Side-chain changes in a helical minibinder against a Vibrio DUF2383 protein

The starting design was a 71-residue minibinder that laid two helices against a mostly helical target, a DUF2383 domain-containing protein from Vibrio. All structures and outcomes described here were predicted computationally, and none was measured.

Target sequence: MKNNDITSIIELIESGNIIYEKAINNMNDQRLVKTLFDIYSVKMCATMKLRPLFHRSTEFQDDTPVSYTIKARERYIDMMENPHQNQDALYLRQLKGVESKILLDIENLLEQDPQWEGRGKLITVKDEMKRCHKKINKMYMAQ

Starting binder sequence: HLTIEELQARYDKALADYLEARQDVSDYKEENGDDVQEEPEMQRLFAAKKKAFKELVARMIAHNEAVVAAQ

In silico complex, binder last:
Amino acid sequence: MKNNDITSIIELIESGNIIYEKAINNMNDQRLVKTLFDIYSVKMCATMKLRPLFHRSTEFQDDTPVSYTIKARERYIDMMENPHQNQDALYLRQLKGVESKILLDIENLLEQDPQWEGRGKLITVKDEMKRCHKKINKMYMAQ
Amino acid sequence: HLTIEELQARYDKALADYLEARQDVSDYKEENGDDVQEEPEMQRLFAAKKKAFKELVARMIAHNEAVVAAQ
Repeated sequence: MKNNDITSIIELIESGNIIYEKAINNMNDQRLVKTLFDIYSVKMCATMKLRPLFHRSTEFQDDTPVSYTIKARERYIDMMENPHQNQDALYLRQLKGVESKILLDIENLLEQDPQWEGRGKLITVKDEMKRCHKKINKMYMAQ
Repeated sequence: HLTIEELQARYDKALADYLEARQDVSDYKEENGDDVQEEPEMQRLFAAKKKAFKELVARMIAHNEAVVAAQ
């Protein structure tokens, strides 16, 4: 019964995507924006890969978490035009924390059920998230 | 209908358009100083940036869907 764990991971990735949207729209260094959007694209793709695993385990499903995230995305863009001191580094630190948490939660789930049918897909997503985390960490360390 | 290559090209264009809209907002603030948030021109530039970002996200989603479907 690991639907709640997969759902948590999907929700964490989608919640982190809200922060990526805020960072992209408010980042002072435009050179970072291309890289951040590429990472955002990989993370969106990861949720697309994981979501079928959730649907197979749950027979009726409201779409509230995904829909809410999409709607909140538009609102955050409107609200977050408020630059301040070394804002880029603050965003990168927050994103680094989110990526670390995602990796920890994925690894915990992989340890809990070595024979789970979705394991191969989750390992693929873990490897993608590791690459995202390395990129964010490198960008942060260059601040 | 569109190939992955064509979807990638649309994504690349939408990204470039978004970066231009971002720069237009930044340039206006730099040229006209602080306290320009409520000016009609600033509002137009924000709206253009918002529209370009929505288009960029739509192009990203379309490309990602095609890539996932091909796997």

On the binder's first helix, Y11, L15, Y18, L19 and R22 faced the target's surface between I24 and D38. On the second, F53, L56, V57 and M60 gathered around target F37, while N64, E65 and V68 reached toward target S41, C45 and M48. Each step altered the baseline, meaning the best design so far, and was compared with it.

Step 1 changed E to R at position 65, and predicted binding was essentially unchanged. Both side chains lay against target M48, suggesting that this second-helix contact relied on the hydrocarbon stem more than the charge. E65 was retained.

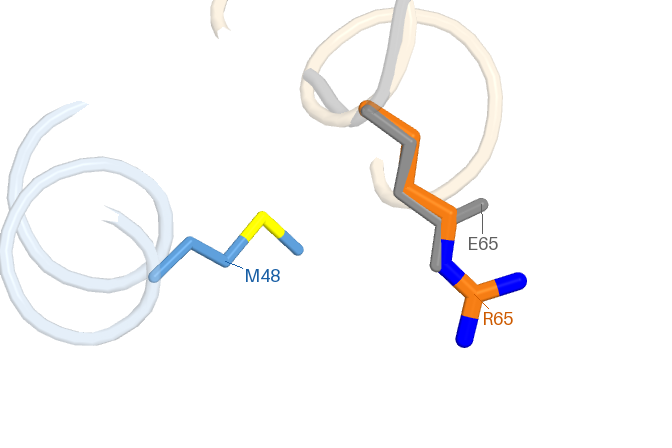
E to R at position 65 beside target M48, with the old side chain gray, the new one orange and target residues blue. In every panel, a dashed line is a polar contact in that particular model; the text goes by what most predictions agree on, which may be fewer bonds.

Step 2, L to F at position 15, was predicted to boost binding. Leucine had touched only target K34, whereas phenylalanine also reached target V33 and F37. The broader ring probably covered this nonpolar patch more fully, outweighing the loss of the hydrogen bond from binder Y11 to target D38. This design became the baseline.

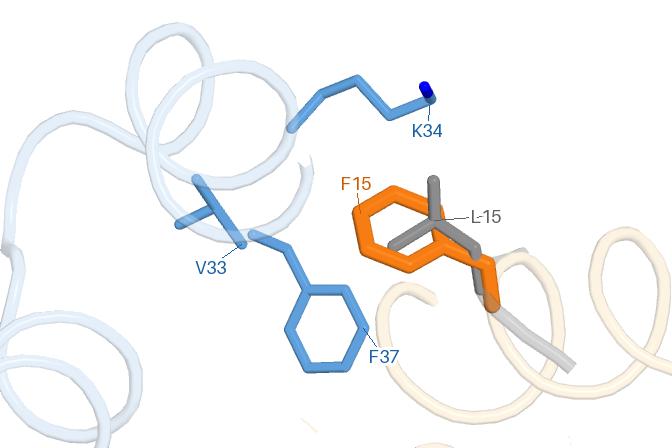
L to F at position 15, with target V33, K34 and F37.

Step 3 combined F to H at position 15, Q to L at position 23 and L to H at position 56. Predicted binding was reduced, and the changes were dropped. Binder H15 kept target K34 and F37 but lost V33, L23 settled against target Q30, and H56 still met target F37. Polar histidines may have suited the surroundings of F37 poorly, although no change was tested alone.

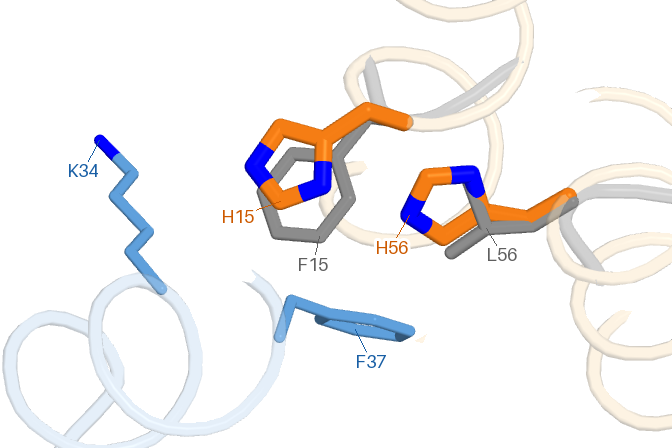
F to H at position 15 and L to H at position 56 near target K34 and F37, with the old binder laid onto the new pose.

In step 4, R to Y at position 22 and M to A at position 60 were together expected to enhance affinity. Tyrosine preserved arginine's hydrogen bonds to the backbone of target I24 and M27 and rested against target N25, Q30 and V33. Binder S26 took over hydrogen bonding to target Q30, and binder Y11 regained target D38. On the second helix, alanine kept target F37 but gave up methionine's contacts with Y40, S41 and M44. The benefit could not be assigned to either change, and both entered the baseline.

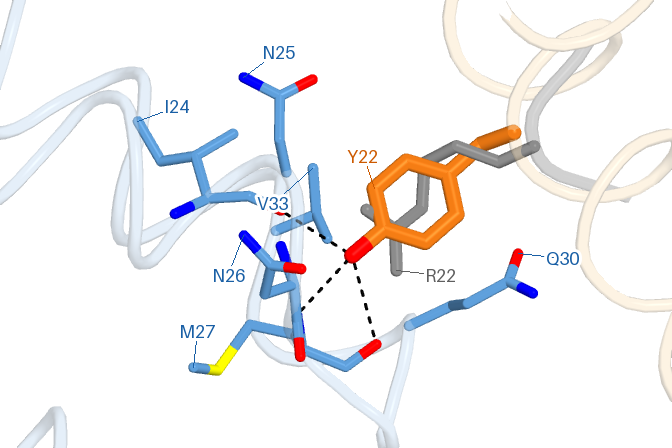
R to Y at position 22, with target I24 through M27, Q30 and V33.

Step 5 introduced Y to W at position 22, Q to R at position 23 and L to F at position 56, giving a design predicted to bind much more weakly. Tryptophan lay against target N28 and Q30 without tyrosine's backbone hydrogen bonds. Binder R23 only grazed target Q30, and F56 added target Y40 to its contact with F37. The larger rings may have disturbed the fit, since binder Y11 and L19 also lost contacts. None was kept.

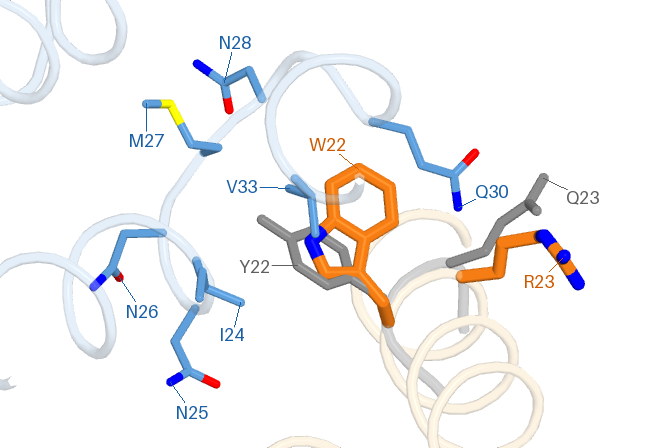
Y to W at position 22 and Q to R at position 23, with target I24 through N28, Q30 and V33.

Step 6, F to L at position 53, was predicted to be deleterious. Phenylalanine had spanned target E21 and F37 from the second helix, but leucine touched only target N25. New contacts with target Y40 and M44 farther along the binder apparently did not make up for the missing ring, so F53 stayed.

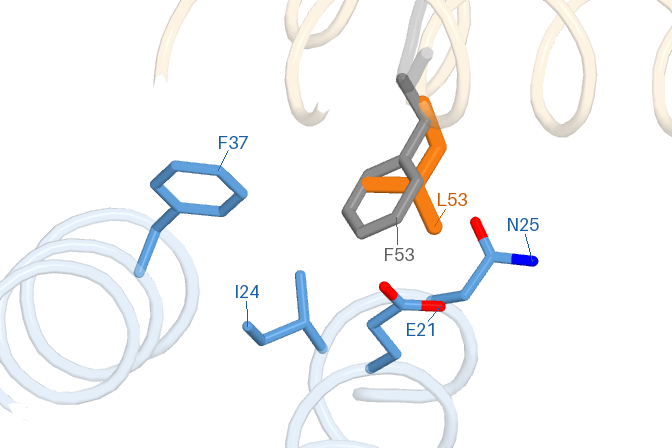
F to L at position 53, with target E21, I24, N25 and F37.

Step 7 paired Y to D at position 18 with Q to H at position 71, and predicted binding fell sharply. The complex could not be modelled reliably, and the pair was discarded. Binder Y18 had covered target I24 and hydrogen-bonded to target N25, while the terminal Q71 had scarcely reached target K49. Replacing a well-seated ring with a short, charged side chain was the likelier cause.

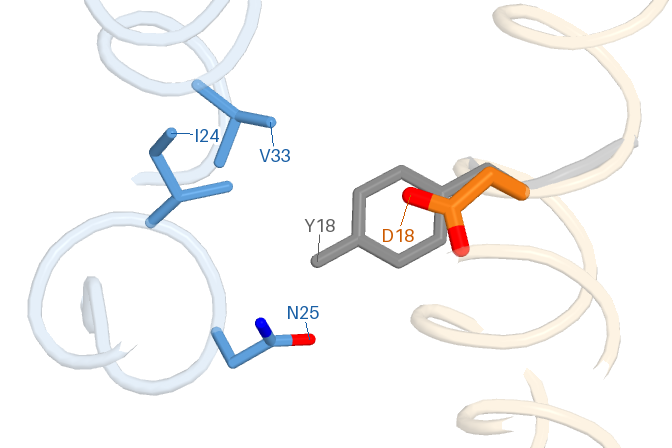
Y to D at position 18 near target I24, N25 and V33, with the variant laid onto the earlier pose.

Step 8 changed N to H at position 64 and was predicted to diminish binding. Asparagine had hydrogen-bonded to both the side chain and backbone of target S41 while touching target C45 and M48. Histidine kept the side-chain bond and M48 but lost the backbone bond and C45. The compact amide seemed the better geometric match and was retained.

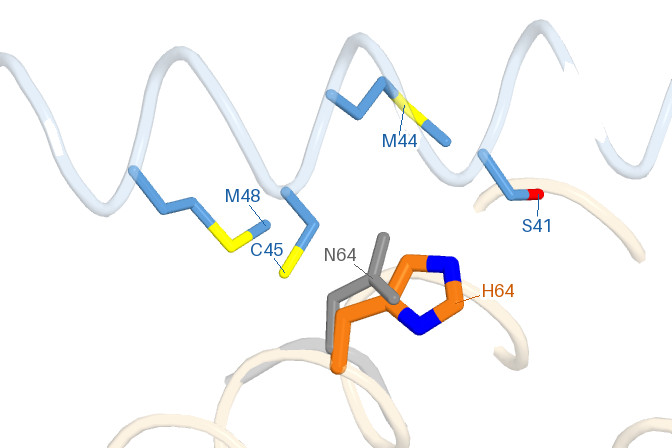
N to H at position 64, with target S41, M44, C45 and M48.

Step 9 made three changes: Y to M at position 22, K to P at position 49 and N to E at position 64. They were expected to reduce affinity greatly and were set aside. No dependable binding arrangement emerged. The original side chains had all hydrogen-bonded to the target backbone, with binder K49 doing so at target N25. Proline could also have distorted the second helix, but the causes could not be separated.

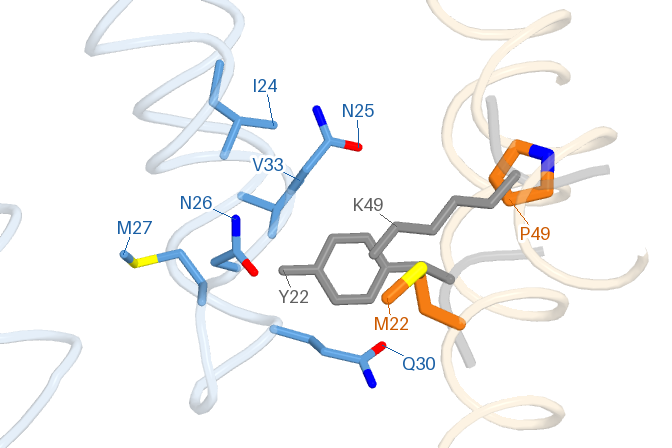
Y to M at position 22 and K to P at position 49 near target I24 through M27, Q30 and V33, with the variant laid onto the earlier pose.

Step 10, Y to F at position 11 with Y to N at position 22, was predicted to be neutral, so the baseline stood. Binder F11 still met target F37 but lacked the hydroxyl for target D38. N22 traded tyrosine's backbone bonds and ring packing for a hydrogen bond to target Q30. New second-helix contacts with target Y40 and M44 may have compensated, and neither tyrosine appeared indispensable.

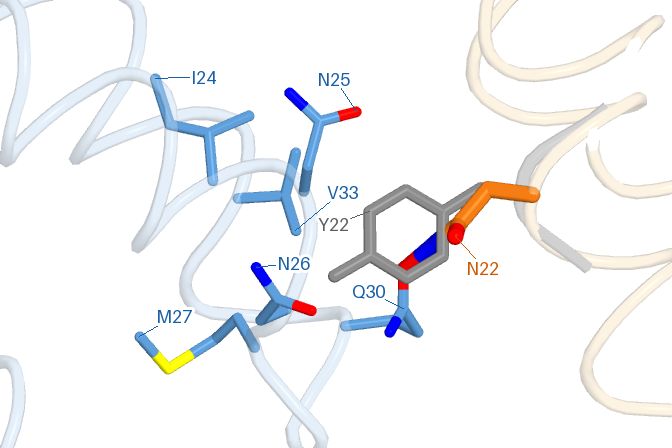
Y to N at position 22, with target I24 through M27, Q30 and V33.

With L to W at position 19 in step 11, predicted binding was greatly reduced. Tryptophan kept leucine's contact with target V33 and added Q30, but its neighbours suffered. Binder F15 lost target F37, and binder Y22 lost target Q30 and its bond to the I24 backbone. The large ring probably crowded the first helix's interface, and L19 remained.

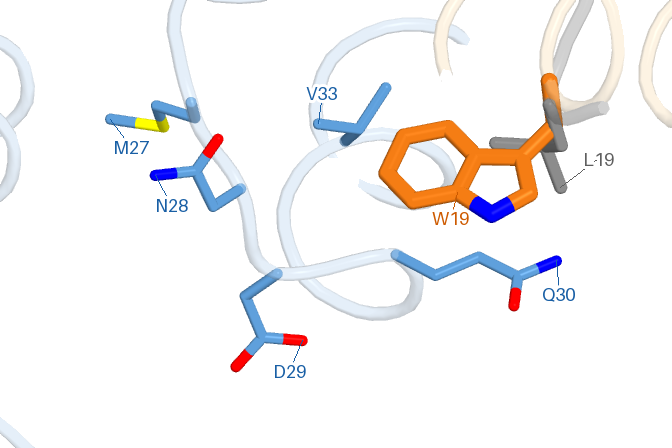
L to W at position 19, with target M27 through Q30 and V33.

Step 12 changed I to V at position 61, with little effect on predicted binding. Isoleucine had only brushed target M44 and M48, and valine sat against M48. Either branched nonpolar side chain seemed adequate at this fringe position, and I61 was left in place.

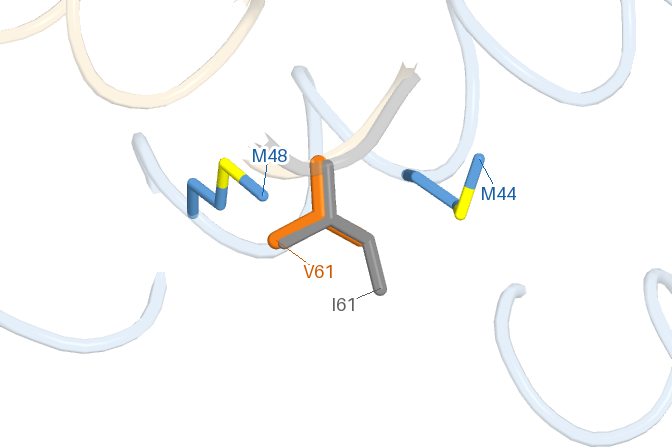
I to V at position 61, with target M44 and M48.

Step 13 combined K to A at position 49, V to A at position 57 and N to F at position 64, and was predicted to be strongly deleterious. The binder could not be placed with confidence. The changes removed side chains that had hydrogen-bonded to target N25, touched target F37 and hydrogen-bonded to target S41, respectively. Any might have contributed, and none was adopted.

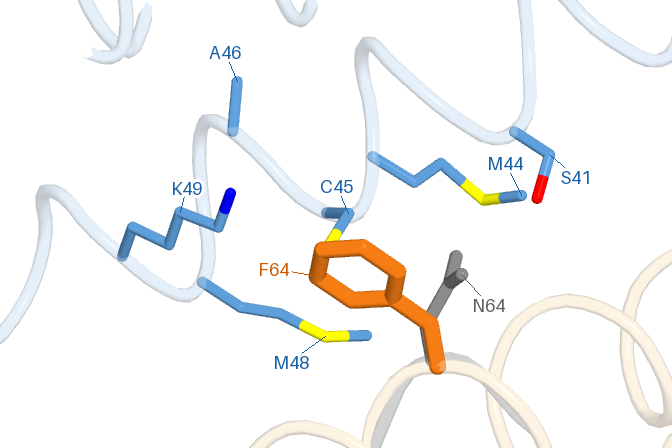
N to F at position 64 near target S41, M44, C45, A46, M48 and K49, with the variant laid onto the earlier pose.

Step 14, N to L at position 64 alone, was predicted to diminish binding severely and was rejected. Leucine is close to asparagine in size and touched target M44 and M48, but it could not hydrogen-bond to target S41, and the binder shifted. Together with the histidine result, this suggested that the amide helped hold the second helix in register.

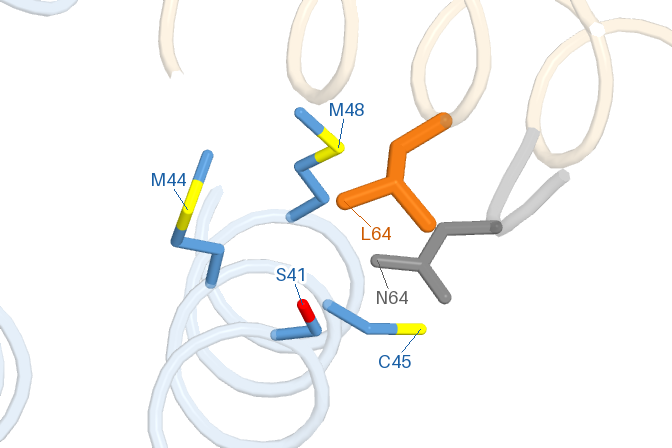
N to L at position 64, with target S41, M44, C45 and M48.

After L to I at position 56 in step 15, the design was predicted to bind far more weakly. Both isomers touched target F37, and binder V57 even gained target Y40, so the contacts did not explain the drop. Isoleucine's branch close to the backbone may have fitted the helix less well. L56 was kept.

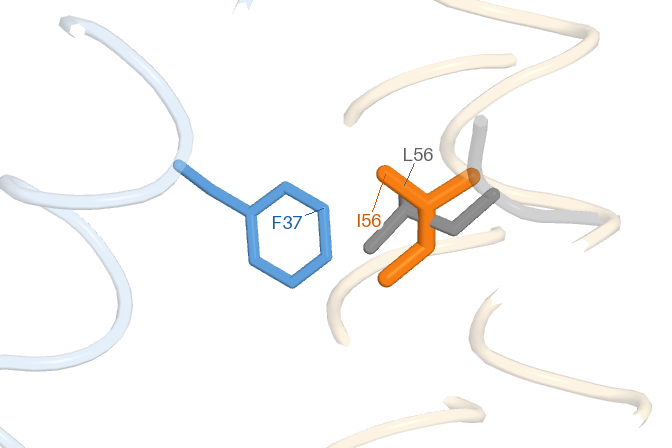
L to I at position 56, with target F37.

Step 16 paired Y to M at position 11 with K to N at position 49, leaving predicted binding about the same and the baseline intact. Methionine stayed on target F37 without the bond to D38, and asparagine lost lysine's hold on target N25. Binder F53 and V57 also left target F37, while new contacts with target M44 and C45 perhaps offset these losses.

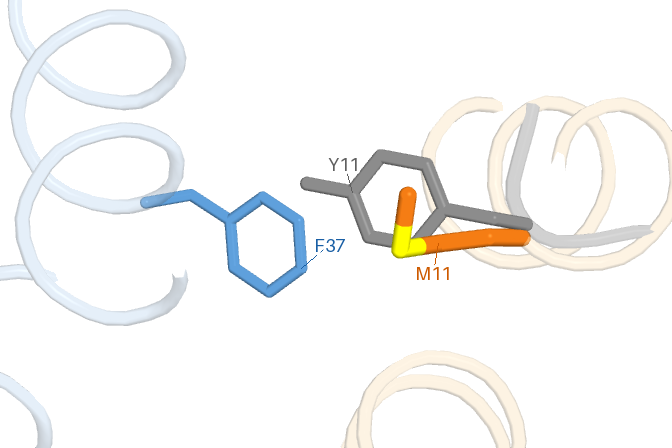
Y to M at position 11 beside target F37, with the old binder laid onto the new pose.

Step 17 brought together Y to V at position 11, S to D at position 26 and F to W at position 53, and predicted binding was improved. Valine made only glancing contact with target F37, and aspartate maintained serine's hydrogen bond to target Q30. Tryptophan kept target E21 and F37, extended to I24 and Y40, and hydrogen-bonded to E21. Its broad ring and donor nitrogen offered a plausible explanation, though it was not tested alone. All three changes joined the baseline.

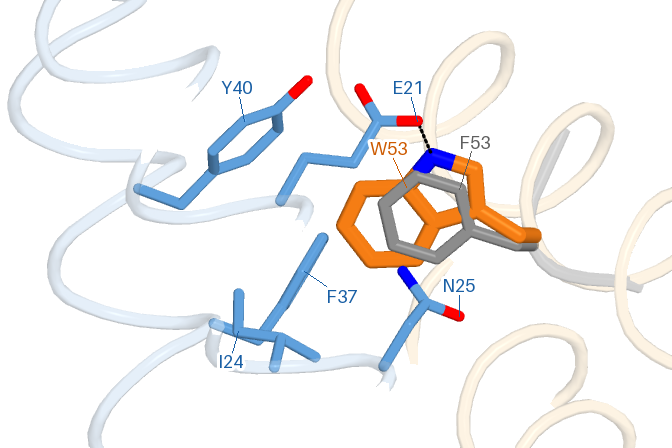
F to W at position 53, with target E21, I24, N25, F37 and Y40.

Step 18 tried E to R at position 65 on this baseline and was predicted to be neutral. Arginine lay against target M48 as glutamate had, and binder V68 picked up target C45. Charge again seemed unimportant here, and E65 stayed.

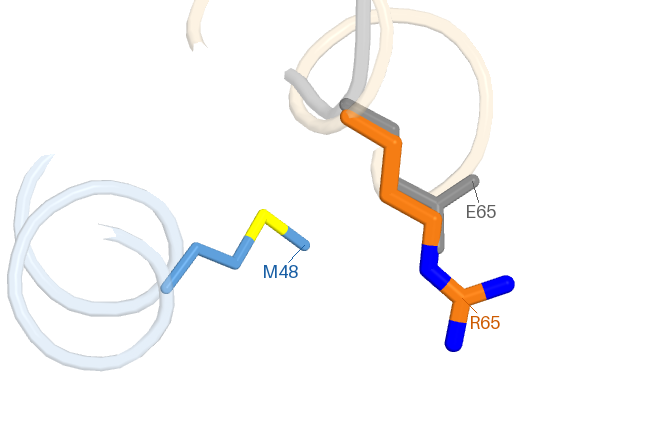
E to R at position 65, with target M48.

The best design overall came from step 17 and carried V11, F15, Y22, D26, W53 and A60. Its interface was modelled with confidence, and it was predicted to bind much more tightly than the starting design.

Final binder sequence: HLTIEELQARVDKAFADYLEAYQDVDDYKEENGDDVQEEPEMQRLFAAKKKAWKELVARAIAHNEAVVAAQ

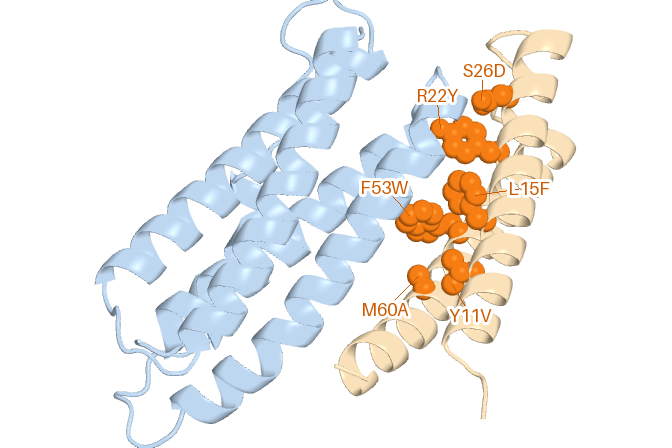
The final complex, with the target pale blue, the binder pale orange and side chains that differ from the start as orange spheres.

The predictions favored aromatic coverage of the target's nonpolar surface around I24, V33, F37 and Y40. On the binder, that meant phenylalanine at position 15 and a large ring at position 53, with tryptophan in the best design. They also favored keeping Y18 against target I24 and N25, and tyrosine at position 22 beside the target backbone, although the evidence for both came from combined changes and N22 was tolerated. The clearest polar preference was asparagine at position 64, hydrogen-bonded to target S41.

Leucine was favored at positions 19 and 56, where tryptophan and isoleucine, respectively, were predicted to be very costly. Other choices to avoid were leucine at position 53 and histidine or leucine at position 64. Positions 11, 61 and 65 were permissive, and the hydrogen bonds from binder Y11 and K49 appeared dispensable.